Mutating a nanobody against a peptidyl-prolyl cis-trans isomerase

Target, a eukaryotic peptidyl-prolyl cis-trans isomerase: MPKGKQAPAKGAKASTKTTKDNKEEKQKGCTKIKVRHILCEKQSKILEALAKLEEGKPFSQVATEYSEDKANQGGSLGWVIRGQMCGAFQDVAFNAPVGKYTQPFKTPFGYHIVLVEERK

Starting nanobody, numbered sequentially along the chain: ELQLVESGGGLVQAGGSLTVSCAASGRGFSTYTMGWSRQAPGKERELVAGINRRGRTDYADTVKGRFTISRDNAKNTLYLQMNSLKPEDTAMYYCAATRSRGVVFRAAYWGQGTQVTVSG

All structures and changes in binding here come from computation, not measurement.

Trial 1. Given histidine in place of Arg99 and tyrosine in place of Arg101, both in the binder's CDR3, binding is expected to diminish. Arg101 rests against target Asp69 and hydrogen-bonds to it through the backbone, whereas the tyrosine lies against target Glu68. His99 makes no lasting contact, and binder Ser100 also loses its hydrogen bond to Asp69. Letting go of that aspartate is the likely cost, and the starting design remains the parent sequence.

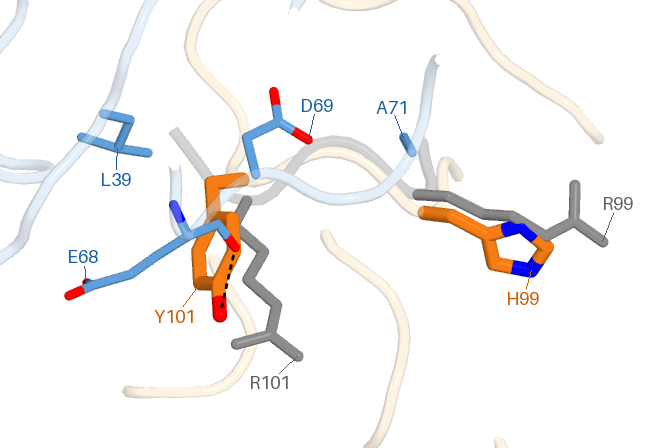
Tyrosine in place of Arg101 and histidine in place of Arg99, old side chains gray and new ones orange, with target Leu39, Glu68, Asp69 and Ala71 in blue. These views use one predicted model apiece and draw its polar contacts as dashes; the text follows the consensus of the predictions, so the two can differ.

Trial 2. Phenylalanine in place of Gly50 in CDR2, with tyrosine in place of Arg99, is predicted to make a looser binder than the parent sequence. Phe50 settles against target Cys86 and Phe109, and binder Arg56 gains a salt bridge to target Glu41. However, Tyr99 finds no steady partner and binder Ser100 again releases target Asp69, which may outweigh those gains.

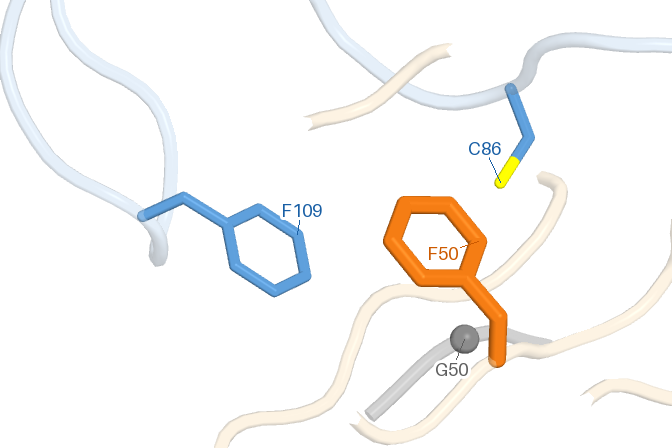
Phenylalanine in place of Gly50, with target Cys86 and Phe109.

Trial 3. Against the target, glutamate in place of Asp58 in CDR2 and glutamine in place of Arg106 in CDR3 make for about unchanged predicted binding. The longer acid keeps the contacts with target Cys86, Pro108 and Phe109 and hydrogen-bonds to the target backbone at Gly87 and Ala88. Glutamine preserves arginine's hydrogen bond to the backbone of target Trp79. The added contacts bring no clear benefit, and neither mutation is kept.

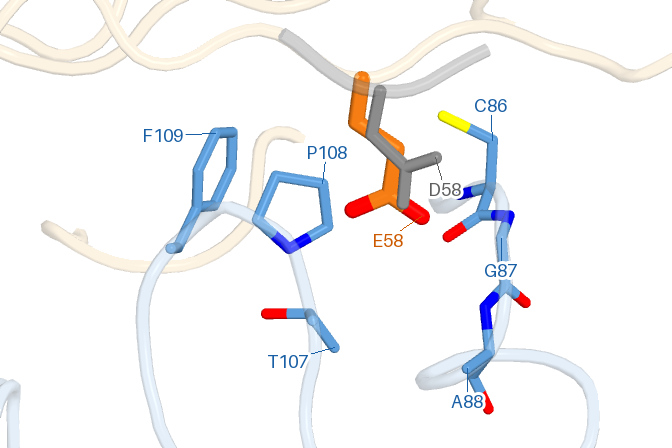
Glutamate in place of Asp58, with target Cys86, Gly87, Ala88, Pro108 and Phe109.

Trial 4. If the binder takes tryptophan in place of Asp58 and isoleucine in place of Gly102 in CDR3, the parent sequence is predicted to remain the better binder. Ile102 reaches target His37, Phe89 and Phe109, while Trp58 trades target Pro108 for Gly87. Binder framework residue Leu47 loses its backbone hydrogen bond to target Gly83 and its contact with Cys86, suggesting that the added bulk unseats a neighboring part of the interface.

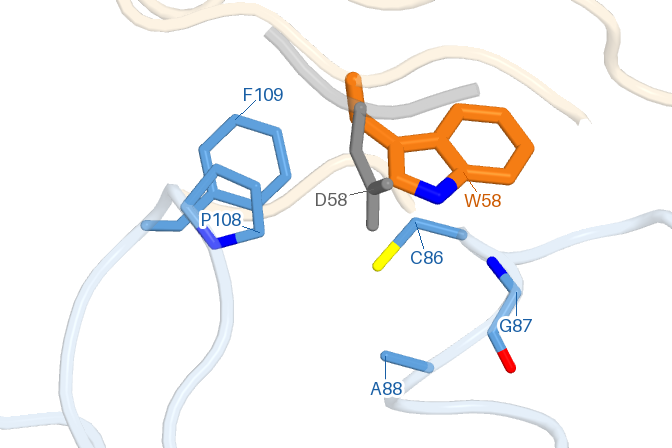
Tryptophan in place of Asp58, with target Cys86, Gly87, Pro108 and Phe109.

Trial 5. In the variant with leucine in place of Asp58 and threonine in place of Ser100, modelled recognition of the target is poorer than in the parent sequence. Leu58 holds target Cys86 and Phe109 but not Pro108. Thr100 retains a hydroxyl yet only grazes target Asp69, without serine's hydrogen bond. Either loss could be responsible.

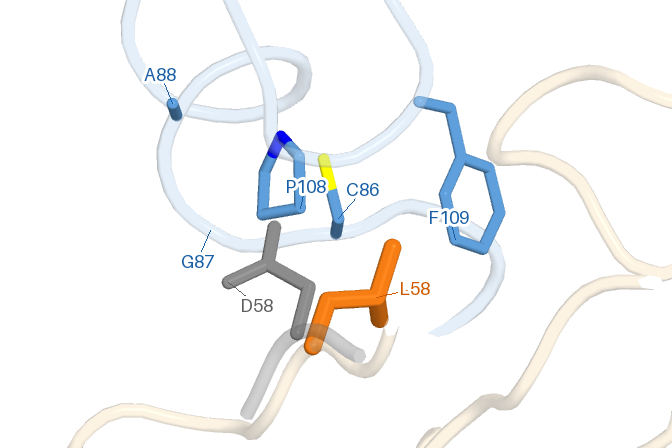
Leucine in place of Asp58, with target Cys86, Pro108 and Phe109.

Trial 6. Once the binder has aspartate in place of Ser100 and leucine in place of Arg106, the predicted interaction is severely undermined. No reliable binding geometry emerges, so any explanation rests on chemistry. Asp100 would put a negative charge beside target Asp69, and leucine's side chain cannot hydrogen-bond to the backbone of target Trp79.

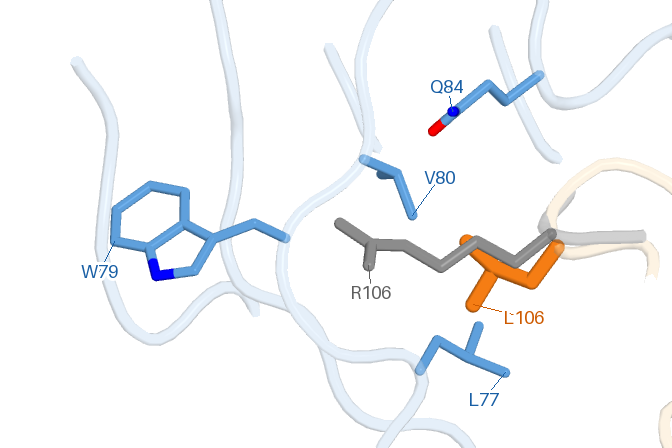
Leucine in place of Arg106, overlaid on the parent's pose, with target Leu77, Trp79, Val80 and Gln84.

Trial 7. Given asparagine in place of Asp58 and glycine in place of Arg106, binding is expected to be greatly diminished. The binder cannot be placed with confidence, leaving its new contacts unknown. Asparagine removes the charge at 58, while glycine removes the side chain that reaches target Trp79 and may make CDR3 floppier.

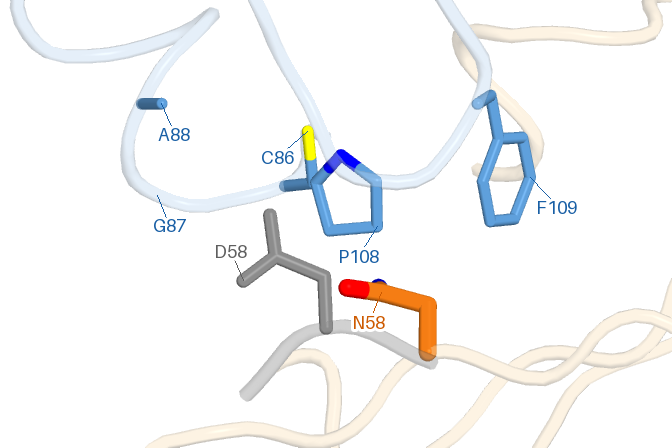
Asparagine in place of Asp58, with target Cys86, Gly87, Pro108 and Phe109.

Trial 8. Tyrosine in place of Asp58, with lysine in place of Ser100, is predicted to make a much looser binder than the parent sequence. Lysine might seem a natural partner for target Asp69, but the complex is too uncertain to show any pairing. Every variant so far without an acid at binder position 58 fares worse, though each carries another mutation.

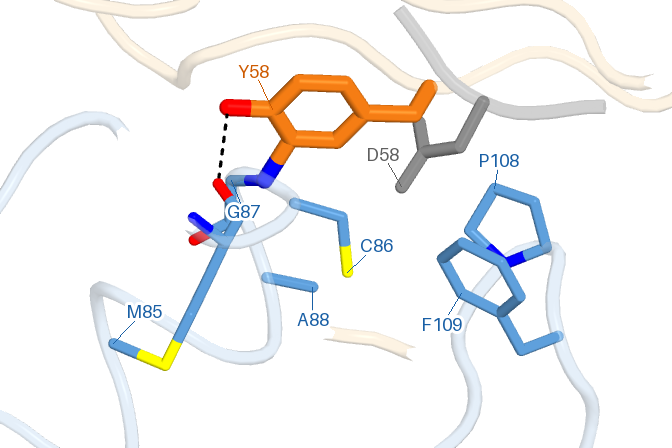
Tyrosine in place of Asp58, with target Met85, Cys86, Pro108 and Phe109.

Trial 9. Against the target, tyrosine in place of Arg54 and glutamate in place of Tyr59, both in CDR2, make for a worse predicted binder. Arg54 forms a salt bridge with target Glu41, which a neutral tyrosine cannot reproduce. Tyr59 only skims target Cys86 and Gly87, and neither replacement holds a contact, so the broken charge pair is the more evident explanation.

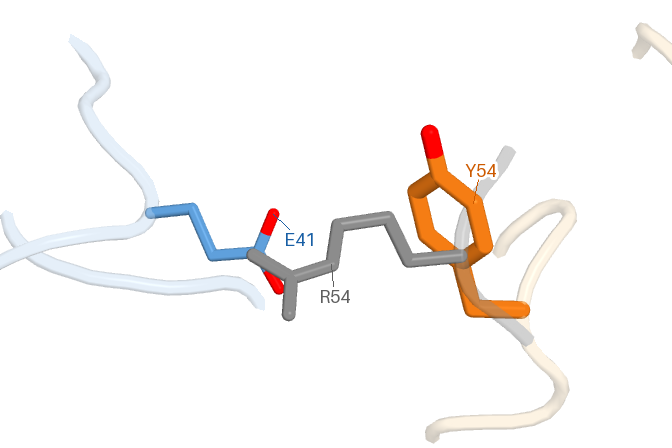
Tyrosine in place of Arg54, with target Glu41.

Trial 10. If the binder takes serine in place of Gly102 and valine in place of Arg106, it is predicted to outperform the parent sequence. Both new side chains touch the target only lightly, and the hydrogen bond to target Trp79 proves dispensable. The gain may come from CDR3 resettling: binder Val104 takes over from Val103 against target Phe89, and binder Phe105 adds a hydrogen bond from its backbone to target Gln84. Both mutations enter the parent sequence.

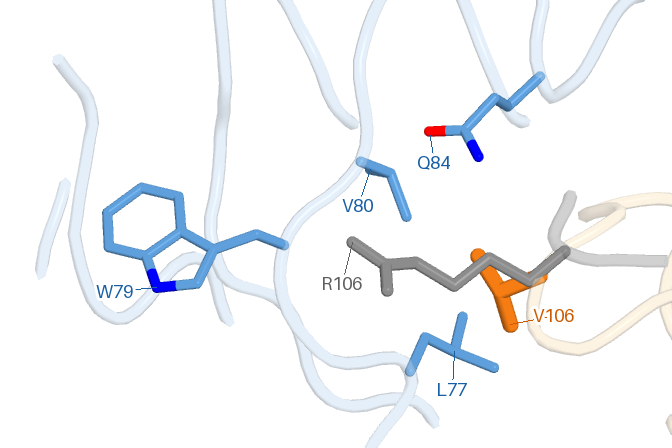
Valine in place of Arg106, with target Leu77, Trp79, Val80 and Gln84.

Trial 11. In the variant with aspartate in place of Asn52 in CDR2 and leucine in place of Ser100, computed recognition is improved over the parent sequence. Asp52 stays against target Phe109. Leu100 spreads across target Asp69, Ala71, Asn72 and Leu77 as the binder repositions, and binder Ser102 now hydrogen-bonds to Asp69. That handover plausibly frees position 100 for nonpolar packing. Both mutations are carried forward.

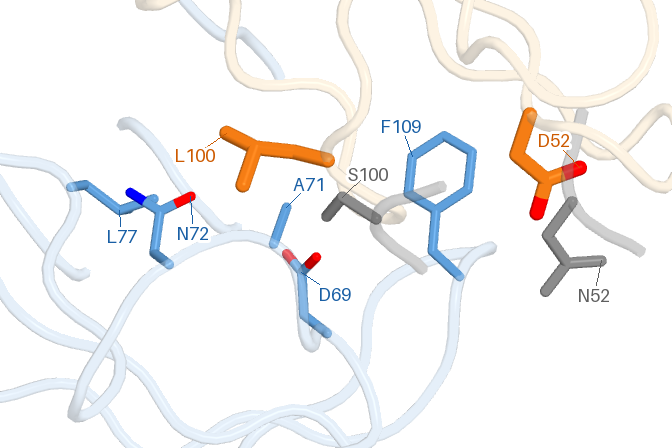
Leucine in place of Ser100 and aspartate in place of Asn52, with target Asp69, Ala71, Asn72, Leu77 and Phe109.

Trial 12. Once the binder has glutamate in place of Arg54 and tyrosine in place of Arg99, the modelled interaction is much weaker than the parent's. Position 99 brushes target Ala71 as before, but the salt bridge from 54 to target Glu41 disappears and the binder moves. Turning an attraction into a potential repulsion is the probable cause, in line with trial 9.

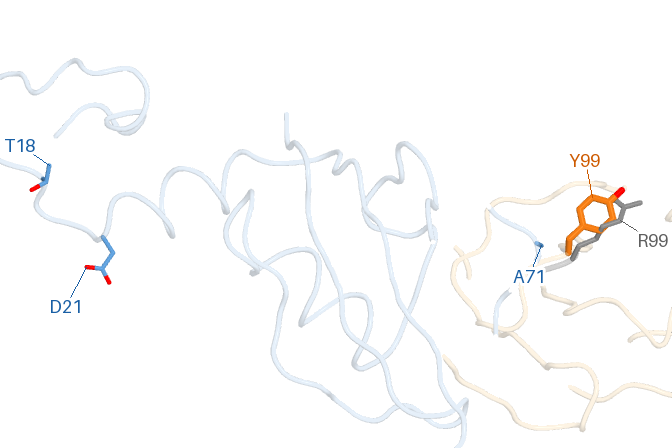
Tyrosine in place of Arg99, with target Thr18, Asp21 and Ala71.

Trial 13. Given tryptophan in place of Asp52 and isoleucine in place of Thr57, both in CDR2, expected binding falls far below the parent's. Trp52 still meets target Phe109, while Ile57 loses threonine's faint contacts. The binder shifts, its Arg54 and Arg56 lose their salt bridges to target Glu41, and its Asp58 leaves Phe109. The large indole may crowd the loop out of position.

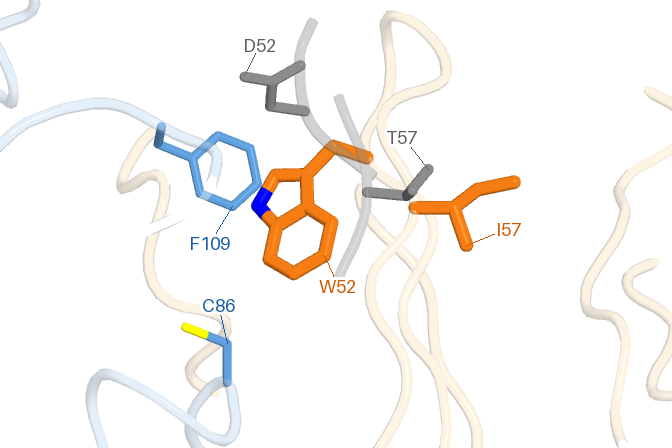
Tryptophan in place of Asp52 and isoleucine in place of Thr57, with target Cys86 and Phe109.

Trial 14. Isoleucine in place of Leu100, with serine in place of Phe105, is predicted to make a far looser binder than the parent sequence. There is no trustworthy complex to inspect. Phe105 bonds to target Gln84 through backbone atoms that serine also has, so its ring may matter for shaping CDR3. Alternatively, isoleucine's branching near the backbone may fit poorly beside target Asp69.

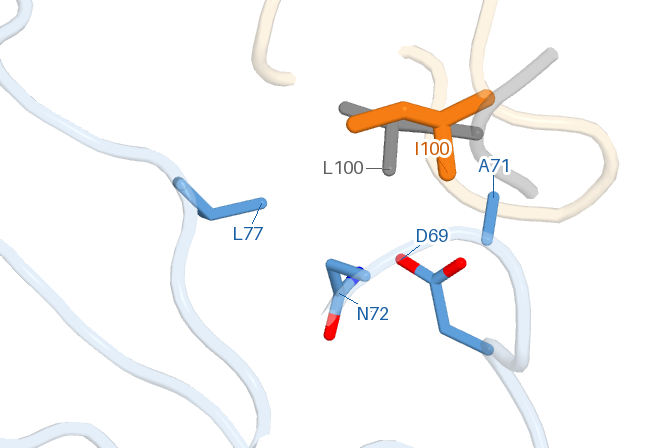
Isoleucine in place of Leu100, with target Asp69, Ala71, Asn72 and Leu77.

Trial 15. Against the target, glutamine in place of Arg56 in CDR2 and glycine in place of Ala108 in CDR3 make for a much worse predicted binder. Gln56 still lies against target Phe109 but cannot form arginine's salt bridge with target Glu41, and the binder sits differently. The missing charge is the likelier cause, since binder position 108 has no stable contact either way, although glycine could loosen the loop.

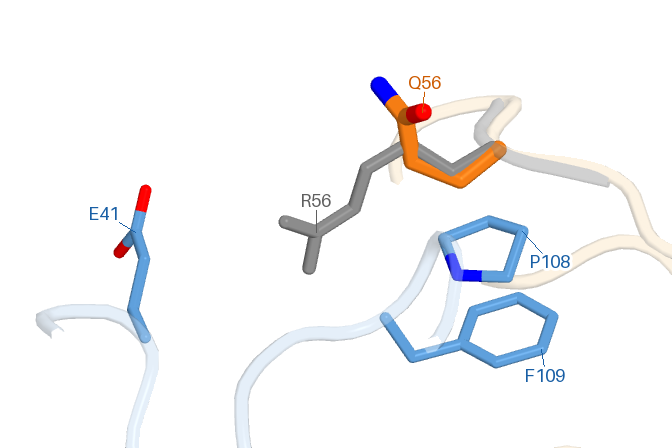
Glutamine in place of Arg56, with target Glu41, Pro108 and Phe109.

Trial 16. If CDR3 takes glycine in place of Val103 and glutamate in place of Ala107, the variant is predicted to bind better than the parent sequence. Glu107 forms a salt bridge with target Lys70, where alanine has no steady contact. Gly103 gives up valine's packing against target Phe109. As the binder adjusts, its Arg56 hydrogen-bonds to the backbone of target Pro108, and its Leu100 leaves target Asn72 and Leu77. The new polar contacts may more than repay the lost packing, and both mutations are kept.

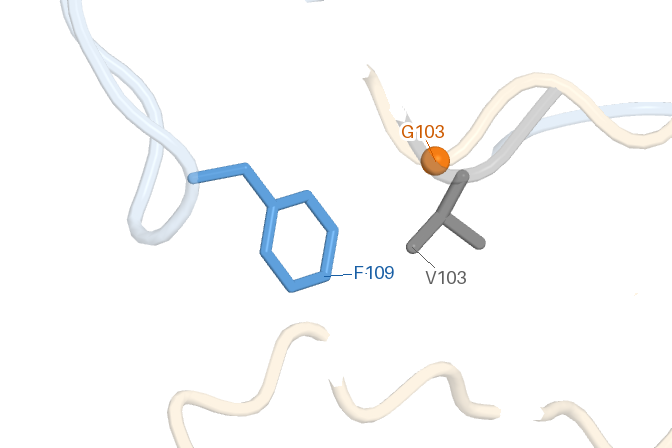
Glycine in place of Val103, with target Phe109.

The best design comes from trial 16. It carries Asp52, Leu100, Ser102, Gly103, Val106 and Glu107, and is predicted to bind far better than the start, with a confidently modelled interface.

Final sequence: ELQLVESGGGLVQAGGSLTVSCAASGRGFSTYTMGWSRQAPGKERELVAGIDRRGRTDYADTVKGRFTISRDNAKNTLYLQMNSLKPEDTAMYYCAATRLRSGVFVEAYWGQGTQVTVSG

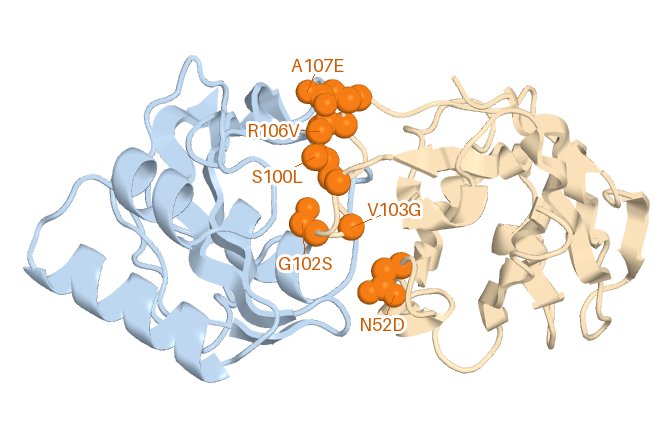
The final complex, target pale blue and binder pale orange, with side chains that differ from the start as orange spheres.

Because the mutations come in pairs, preferences at single positions are inferences. In CDR2, the predictions favor arginines at 54 and 56 facing target Glu41, a compact residue such as aspartate at 52 against target Phe109, and an acid at 58 beside target Cys86 and Pro108.

In CDR3, they favor hydrogen bonds to target Asp69 from binder Ser102 and the Arg101 backbone, with leucine packing at 100. They also favor nonpolar Val104 against target Leu77, Met85 and Phe89, and glutamate at 107 opposite target Lys70, while glycine at 103 and valine at 106 suffice. Backbone hydrogen bonds from binder Leu47 and Phe105 to target Gly83 and Gln84, respectively, complete the interface.

The predictions disfavor removing or reversing the positive charges near target Glu41, giving up a hydrogen bond to target Asp69 without a substitute, placing aromatic side chains at binder positions 52, 58 or 99, and possibly removing the ring of binder Phe105. Extra packing tends not to pay when it displaces these polar anchors.